# Mutating a nanobody against a NifU-like domain protein

The target was a NifU-like domain protein from Pseudonocardiaceae.

Target sequence: MTIDHTALEGLRAGLEADDYSMEVTEAGDRLEIRISAGPDACADCLVPKDMMRSVLHSALGVPEEQIDINYPDETLEPGGR

Starting nanobody, numbered sequentially along the chain: QVQLVESGGGPVEAGGSLRLSCAASGRTDGILLMAWFRQAPGKEREFLSVLNWDSGSTSIADSVKGRFTMSRDPAKITVYLQMNGLKPEDTAVYYCAARTFYRDPDSGEYVYRTDWGQGTQVTVSS

This is the structural model for those sequences.
Amino acid sequence: MTIDHTALEGLRAGLEADDYSMEVTEAGDRLEIRISAGPDACADCLVPKDMMRSVLHSALGVPEEQIDINYPDETLEPGGR
Amino acid sequence: QVQLVESGGGPVEAGGSLRLSCAASGRTDGILLMAWFRQAPGKEREFLSVLNWDSGSTSIADSVKGRFTMSRDPAKITVYLQMNGLKPEDTAVYYCAARTFYRDPDSGEYVYRTDWGQGTQVTVSS
């Protein structure tokens, strides 16, 4: 897939302002997003995943069903959905 | 950036209802999400509800599900929080937030930011 990396960096910078980091992996037609919380991360500033998929869709044009999101309090499974 | 003004707070008796409003102005063309939070004295800020601006769909926190609902008026660029069955535990300052994404025409860089209102006090008496 082709995504606008300038838009992606804007999203990353905005999350970093709330002390969240974002790791992006492109796997075929899927986009895997891993969000990690820093020590000063704003509690409850992460929206529900379906809303985050909508933000990513609006910003990057990737269909929501092709976006996988991992939030900080979830069990990490490499390559998992 | 977006300026947000909450209104509609105030005193209310337990079991009563209030409708909060949040009017957005400024750089509103980039709004993706609008949300309600609250913060009670001595507690962390609590997420209540979020609305997708394009679709109008909402998600609401389990703690208030069935009592609180969120809605919008796109012509006024305003969101609402309808609060029913209010309890003393709902006493808090209620905040509106907007999540925006836009390209700054001067720098060419994208901006992804959250702007917050000043809050409106809700006080529920027994």

All structures, and all gains, losses or ties in binding, were computed rather than measured.

## Design 1: L33Y

In CDR1 of the starting nanobody, the first template, L33 packed against target V47, M51 and V55. The L33Y mutation scored below the template and was dropped. No reliable pose emerged, but a tyrosine was probably too bulky or polar for the hydrophobic patch that leucine covered.

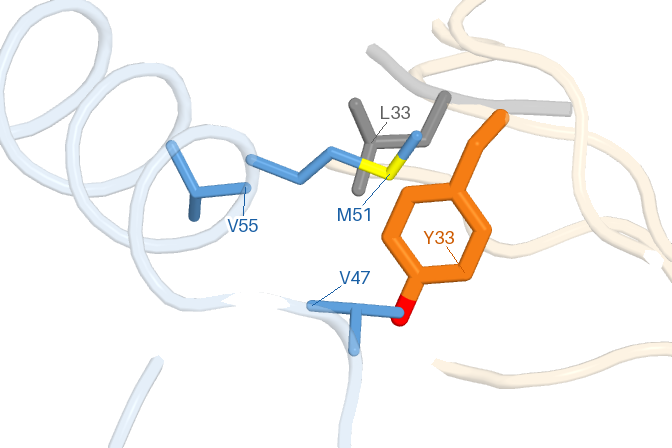
L33Y beside target V47, M51 and V55, with the old side chain in gray, the new one in orange and target residues in blue. Only one of the repeated predictions is pictured each time, with dashes for its possible hydrogen bonds; some don't hold up in repeat predictions, and the text doesn't count them.

## Design 2: T58Y and Y110E

T58 in CDR2 only grazed target M51, while Y110 in CDR3 hydrogen-bonded to target D4 and lay against T6 and A7. Together, T58Y and Y110E were predicted to diminish binding sharply. The pose was uncertain. Glutamate would remove the aromatic packing and bring a negative charge near target D4, although either mutation could have contributed.

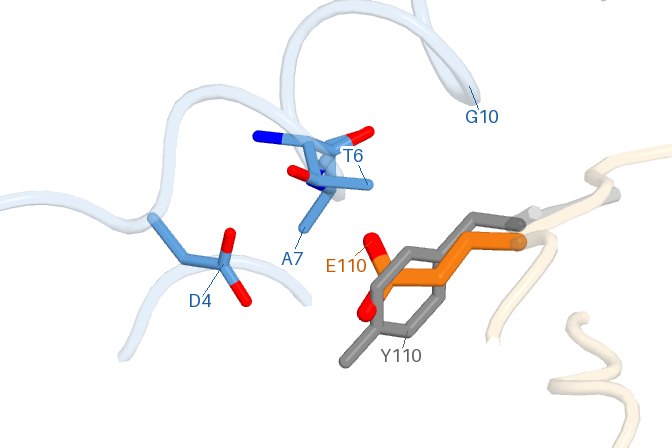
Y110E, laid onto the template's pose, near target D4, T6 and A7.

## Design 3: Y112F

Y112F removed the hydroxyl from a CDR3 ring that rested on target L11, G14, L15 and V55. The design ranked higher and became the template. Phenylalanine kept the same contacts, which suggests that this nonpolar helical surface suited the ring but had little to offer a hydroxyl.

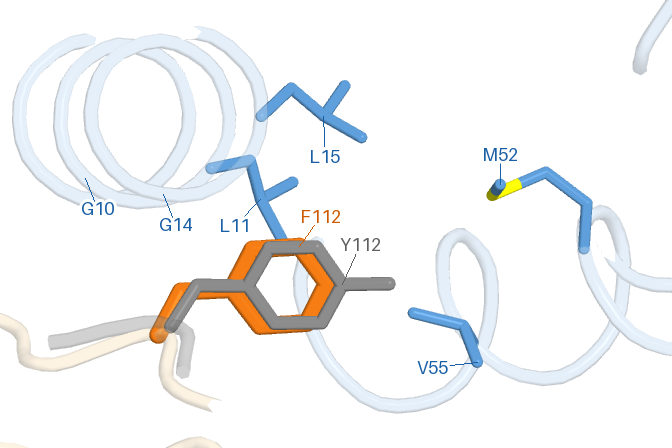
Y112F among target L11, G14, L15 and V55.

## Design 4: F112R

Arginine next replaced the new F112, which covered target L11, G14, L15 and V55. This mutation was predicted to be strongly deleterious, so phenylalanine stayed. The nanobody could not be placed with confidence, plausibly because burying a charge among leucines and valine is costly.

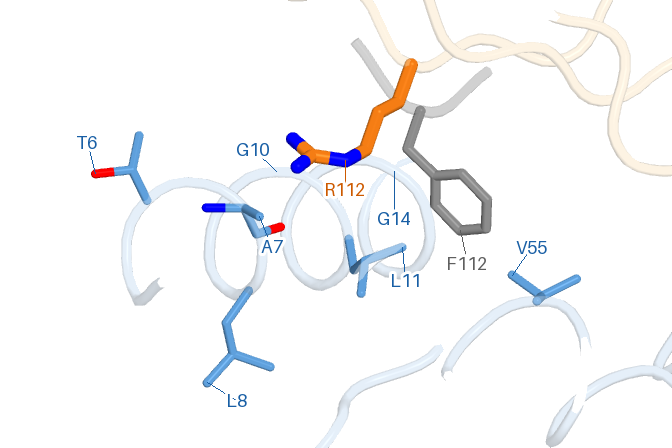
F112R, superimposed on the template's pose, near target L11, G14 and V55.

## Design 5: G30S and S57A

G30 in CDR1 had no consistent contact with the target, and S57 in CDR2 just brushed target M51. The combination of G30S and S57A was predicted to boost binding, and both were carried forward. Neither position gained a contact, although framework residue F47 now packed against target D44. The local contacts did not explain the gain, and neither mutation can be credited alone.

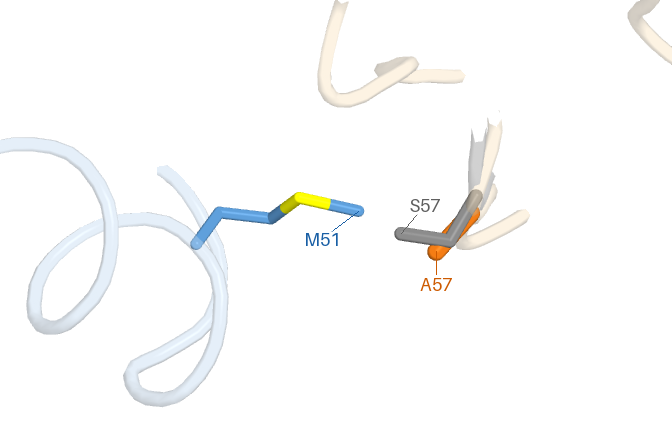
S57A next to target M51.

## Design 6: L32D and F101Y

L32 in CDR1 lay against target V55 and S58, and F101 in CDR3 against target A7, L11 and A59. With L32D and F101Y, the design scored far below the template. It had no dependable pose. Both mutations added polarity at largely hydrophobic contacts, a likely cost, but their effects could not be separated.

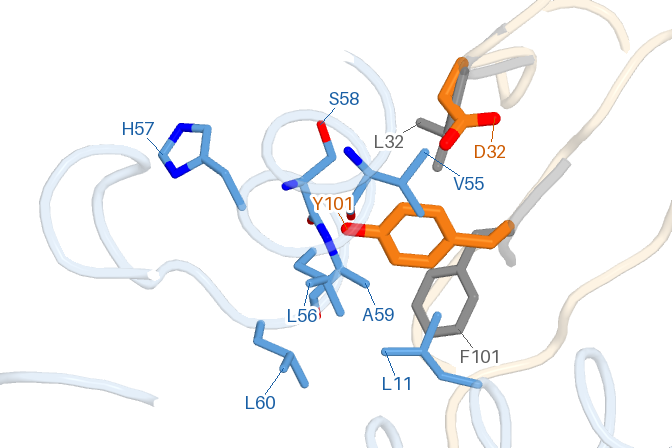
L32D and F101Y, laid onto the template's pose, near target L11, V55, S58 and A59.

## Design 7: T58V

T58V exchanged a hydroxyl for a methyl group on a CDR2 residue that skimmed target M51. The mutation was predicted to be neutral, and the template kept threonine. Valine made the same marginal contact, so the hydroxyl apparently mattered little at this edge of the interface.

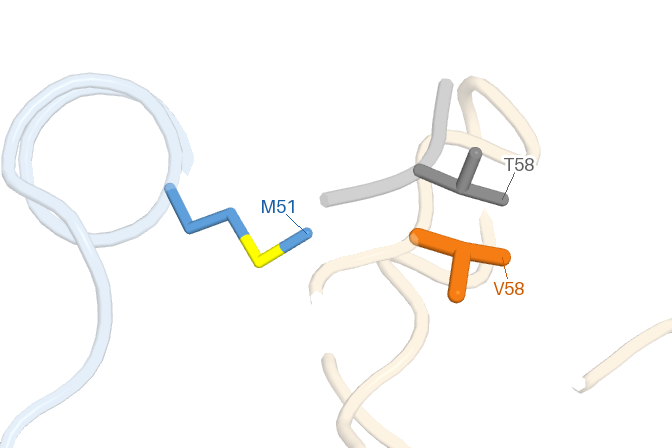
T58V beside target M51.

## Design 8: V50L

V50 in CDR2 sat against target M51 in the template, and V50L lengthened it by one carbon. The design ranked far lower. No trustworthy pose was found. Since leucine is also hydrophobic, the likely problem was its size or shape in a closely fitted space.

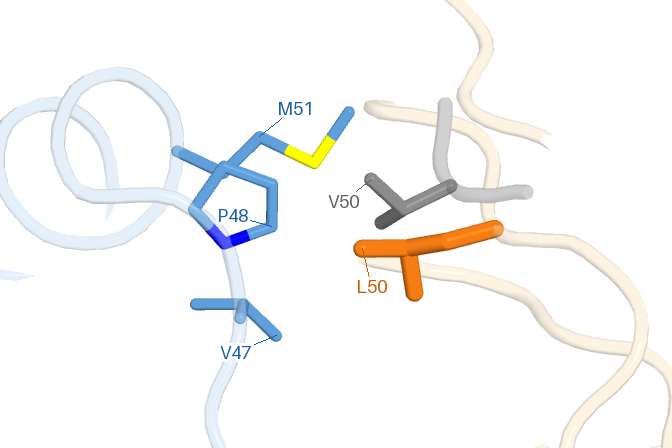
V50L near target V47, P48 and M51.

## Design 9: F112L

F112L put an aliphatic side chain in place of the CDR3 ring spanning target L11, G14, L15 and V55. It was predicted to diminish binding greatly. Leucine still reached target L11 and G14 but lost L15 and V55. Hydrophobicity alone seemed insufficient without the breadth of a ring.

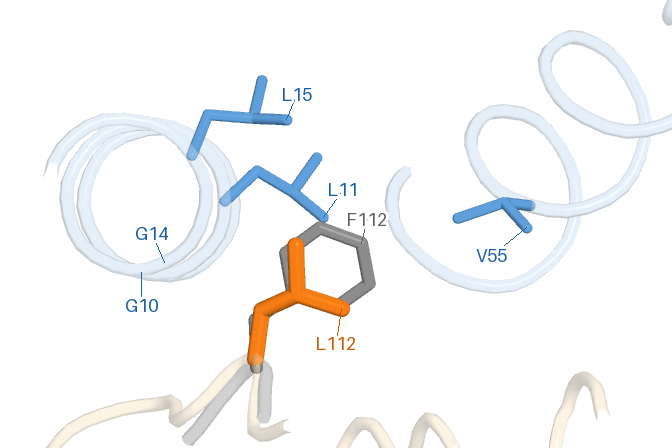
F112L with target L11, G14, L15 and V55.

## Design 10: F112S

With F112S, a small polar residue took over from the ring on target L11, G14, L15 and V55. The result scored far below the template. Serine touched only target L11, probably leaving much of the patch uncovered. Framework contacts also shifted: R45 met target C45, while F47 reached target P48 and traded packing on D44 for a backbone hydrogen bond. These changes evidently did not compensate.

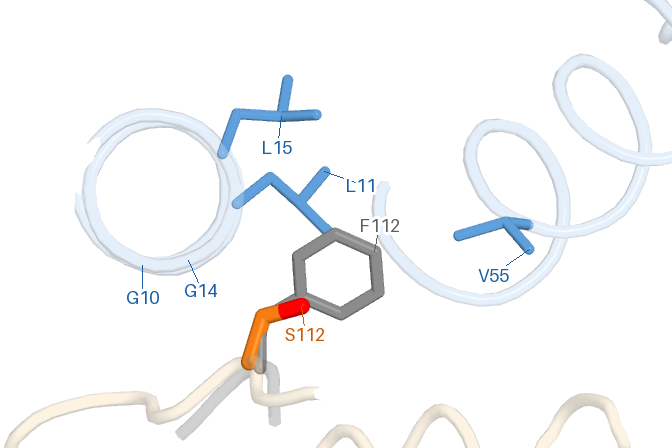
F112S facing target L11, G14, L15 and V55.

## Design 11: L32K and F112I

L32K placed a charge at the CDR1 contact with target V55 and S58, while F112I removed the ring from target L11, G14, L15 and V55. The pair was predicted to be highly deleterious. Without a reliable pose, the blame could not be divided, though the result agreed with the earlier losses of the ring at position 112.

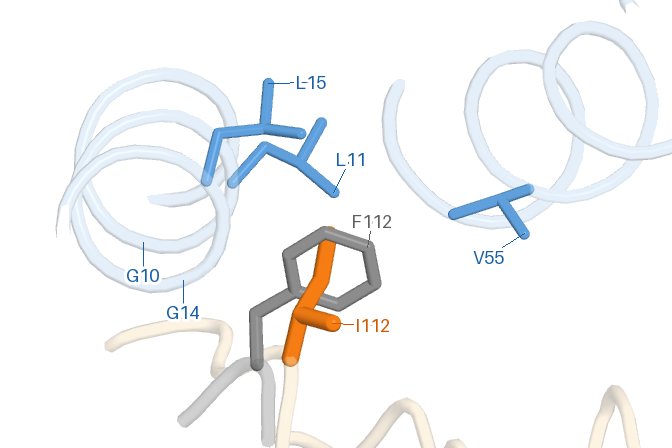
F112I near target L11, G14, L15 and V55.

## Design 12: L32F

L32F enlarged the CDR1 leucine that touched target V55 and S58 while keeping it hydrophobic. This design ranked much lower than the template. Its placement on the target was uncertain, but a rigid ring may not have fitted where leucine met the helix.

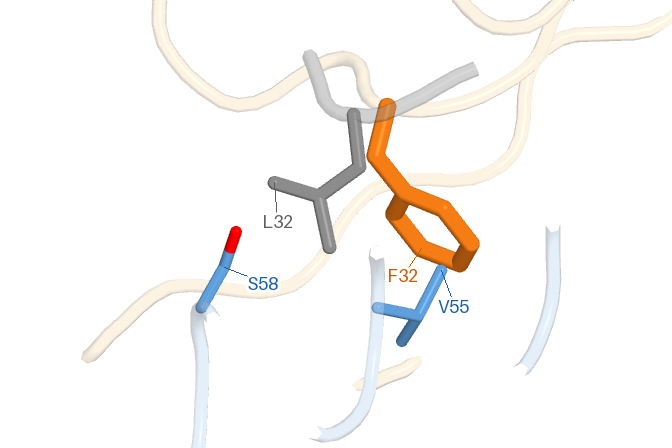
L32F beside target V55 and S58.

## Design 13: T114R

T114 in CDR3 made no lasting contact with the target, and T114R gave it a long, positively charged side chain. The mutation was predicted to be strongly beneficial, and this design became the template.

R114 formed a salt bridge with target D18, already a partner of nanobody R99, and a hydrogen bond to the backbone of target C45. Framework residue F47 also gained backbone hydrogen bonding with target D44 and packing on P48. Arginine's reach probably let it link the target's helix and loop, steadying the loop against the framework.

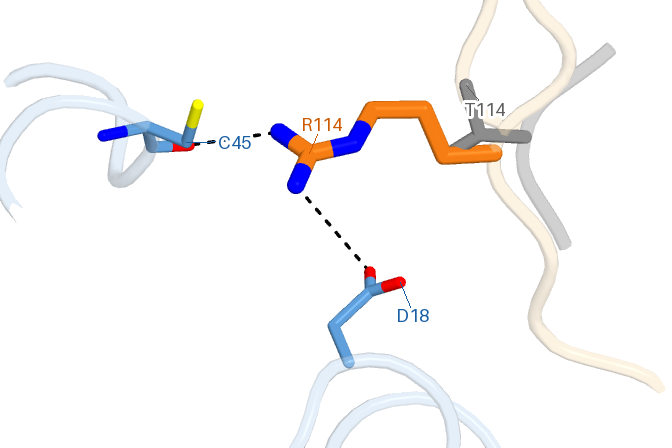
T114R with target D18 and C45.

## Design 14: V50I

In the new template, V50 packed against target V47 and M51. V50I, which added a carbon but kept valine's branching near the backbone, scored below it. Isoleucine held both contacts and added target P48. However, nanobody F47 lost P48 and its backbone-to-backbone bond with target D44, and nanobody L32 lost target S58. As with leucine at position 50, the extra bulk may have disturbed the surrounding fit.

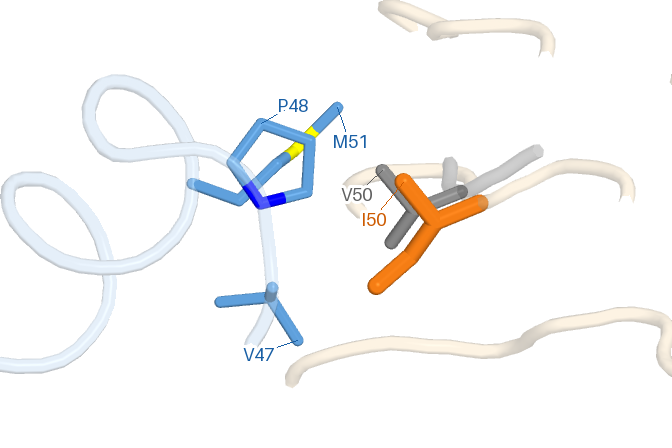
V50I among target V47, P48 and M51.

## Design 15: F101Y and F112N

F101Y and F112N altered two CDR3 rings, the first lying on target A7, L11 and A59, the second on target L11, G14, L15 and V55. The combination was predicted to diminish binding severely.

Y101 hydrogen-bonded to the backbone of target A7 and packed against G10, L11 and A59. N112 bonded to the backbone of target G10 but packed only against G14. In CDR1, L32 lost target S58, and L33 lost target V47 and V55. The new hydrogen bonds apparently could not repay the lost hydrophobic packing, although the effect of F101Y alone remained unknown.

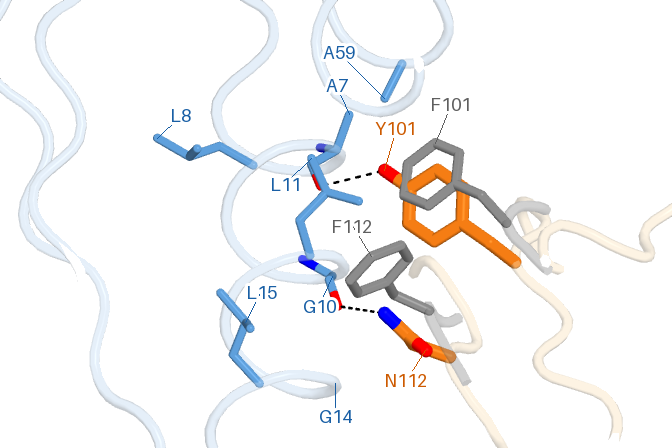
F101Y and F112N near target A7, G10, L11, G14 and A59.

## Design 16: N52W

N52 in CDR2 leaned on target M51 and hydrogen-bonded to S54. Introducing N52W gave a design that ranked far lower. Tryptophan packed against target P48 and M51, but the bond to S54 was gone. Nanobody L32 and L33 lost target S58 and V55, respectively, and F47 lost its backbone-to-backbone bond with target D44. The large ring may have wedged the surfaces apart.

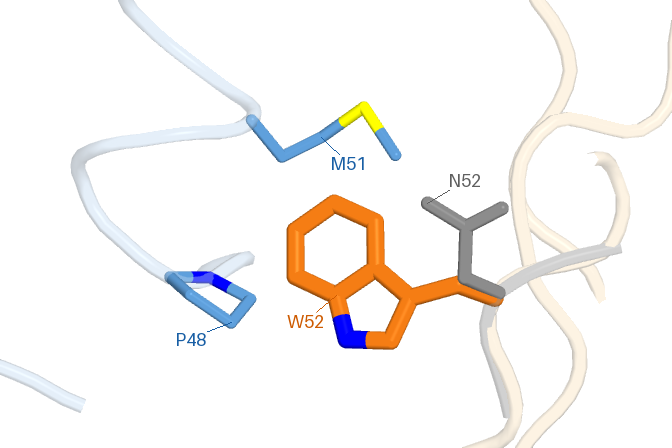
N52W near target P48 and M51, with the template laid onto the new pose.

## Design 17: T58Y

T58Y was tried alone, at the CDR2 position that lightly touched target M51. It was predicted to be deleterious and was not kept. Tyrosine made no closer contact, and nanobody F47 lost its backbone-to-backbone bond with target D44. Because the similarly sized valine had been tolerated in place of threonine, an indirect effect of bulk seemed plausible.

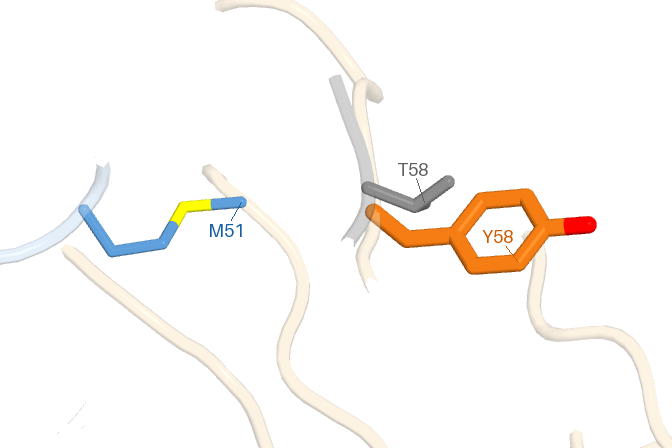
T58Y next to target M51.

## The final design and what the target wants

Design 13 was the best overall, carrying G30S, S57A, Y112F and T114R. It ranked far higher than the starting nanobody, and its interface was predicted with confidence.

Final sequence: QVQLVESGGGPVEAGGSLRLSCAASGRTDSILLMAWFRQAPGKEREFLSVLNWDSGATSIADSVKGRFTMSRDPAKITVYLQMNGLKPEDTAVYYCAARTFYRDPDSGEYVFRRDWGQGTQVTVSS

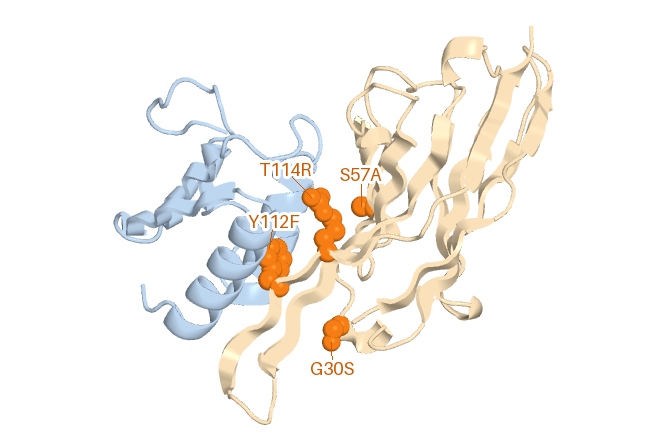
The final complex, with the target in pale blue, the nanobody in pale orange and the side chains that differ from the start as orange spheres.

The predictions favored aromatic CDR3 residues on the target's helices. Position 112 did best with phenylalanine across target L11, G14, L15 and V55, with tyrosine second and smaller or charged residues far behind. Nanobody F101 covered target A7, L11 and A59, and Y110 combined packing with a hydrogen bond to target D4, though neither was mutated alone. Charge was favored where it had a partner: arginine at 114 joined R99 at target D18 and also reached the backbone of C45.

In CDR1 and CDR2, the predictions preferred modest side chains: leucines at 32 and 33 and valine at 50 over target V47, M51 and V55, with asparagine at 52 bonding to target S54. Framework residues F37, R45 and F47 held the target loop around D44 and C45. The changes to avoid, by these predictions, were extra bulk at nanobody positions 32, 33, 50, 52 and 58, and polar or charged groups that came at the expense of hydrophobic packing.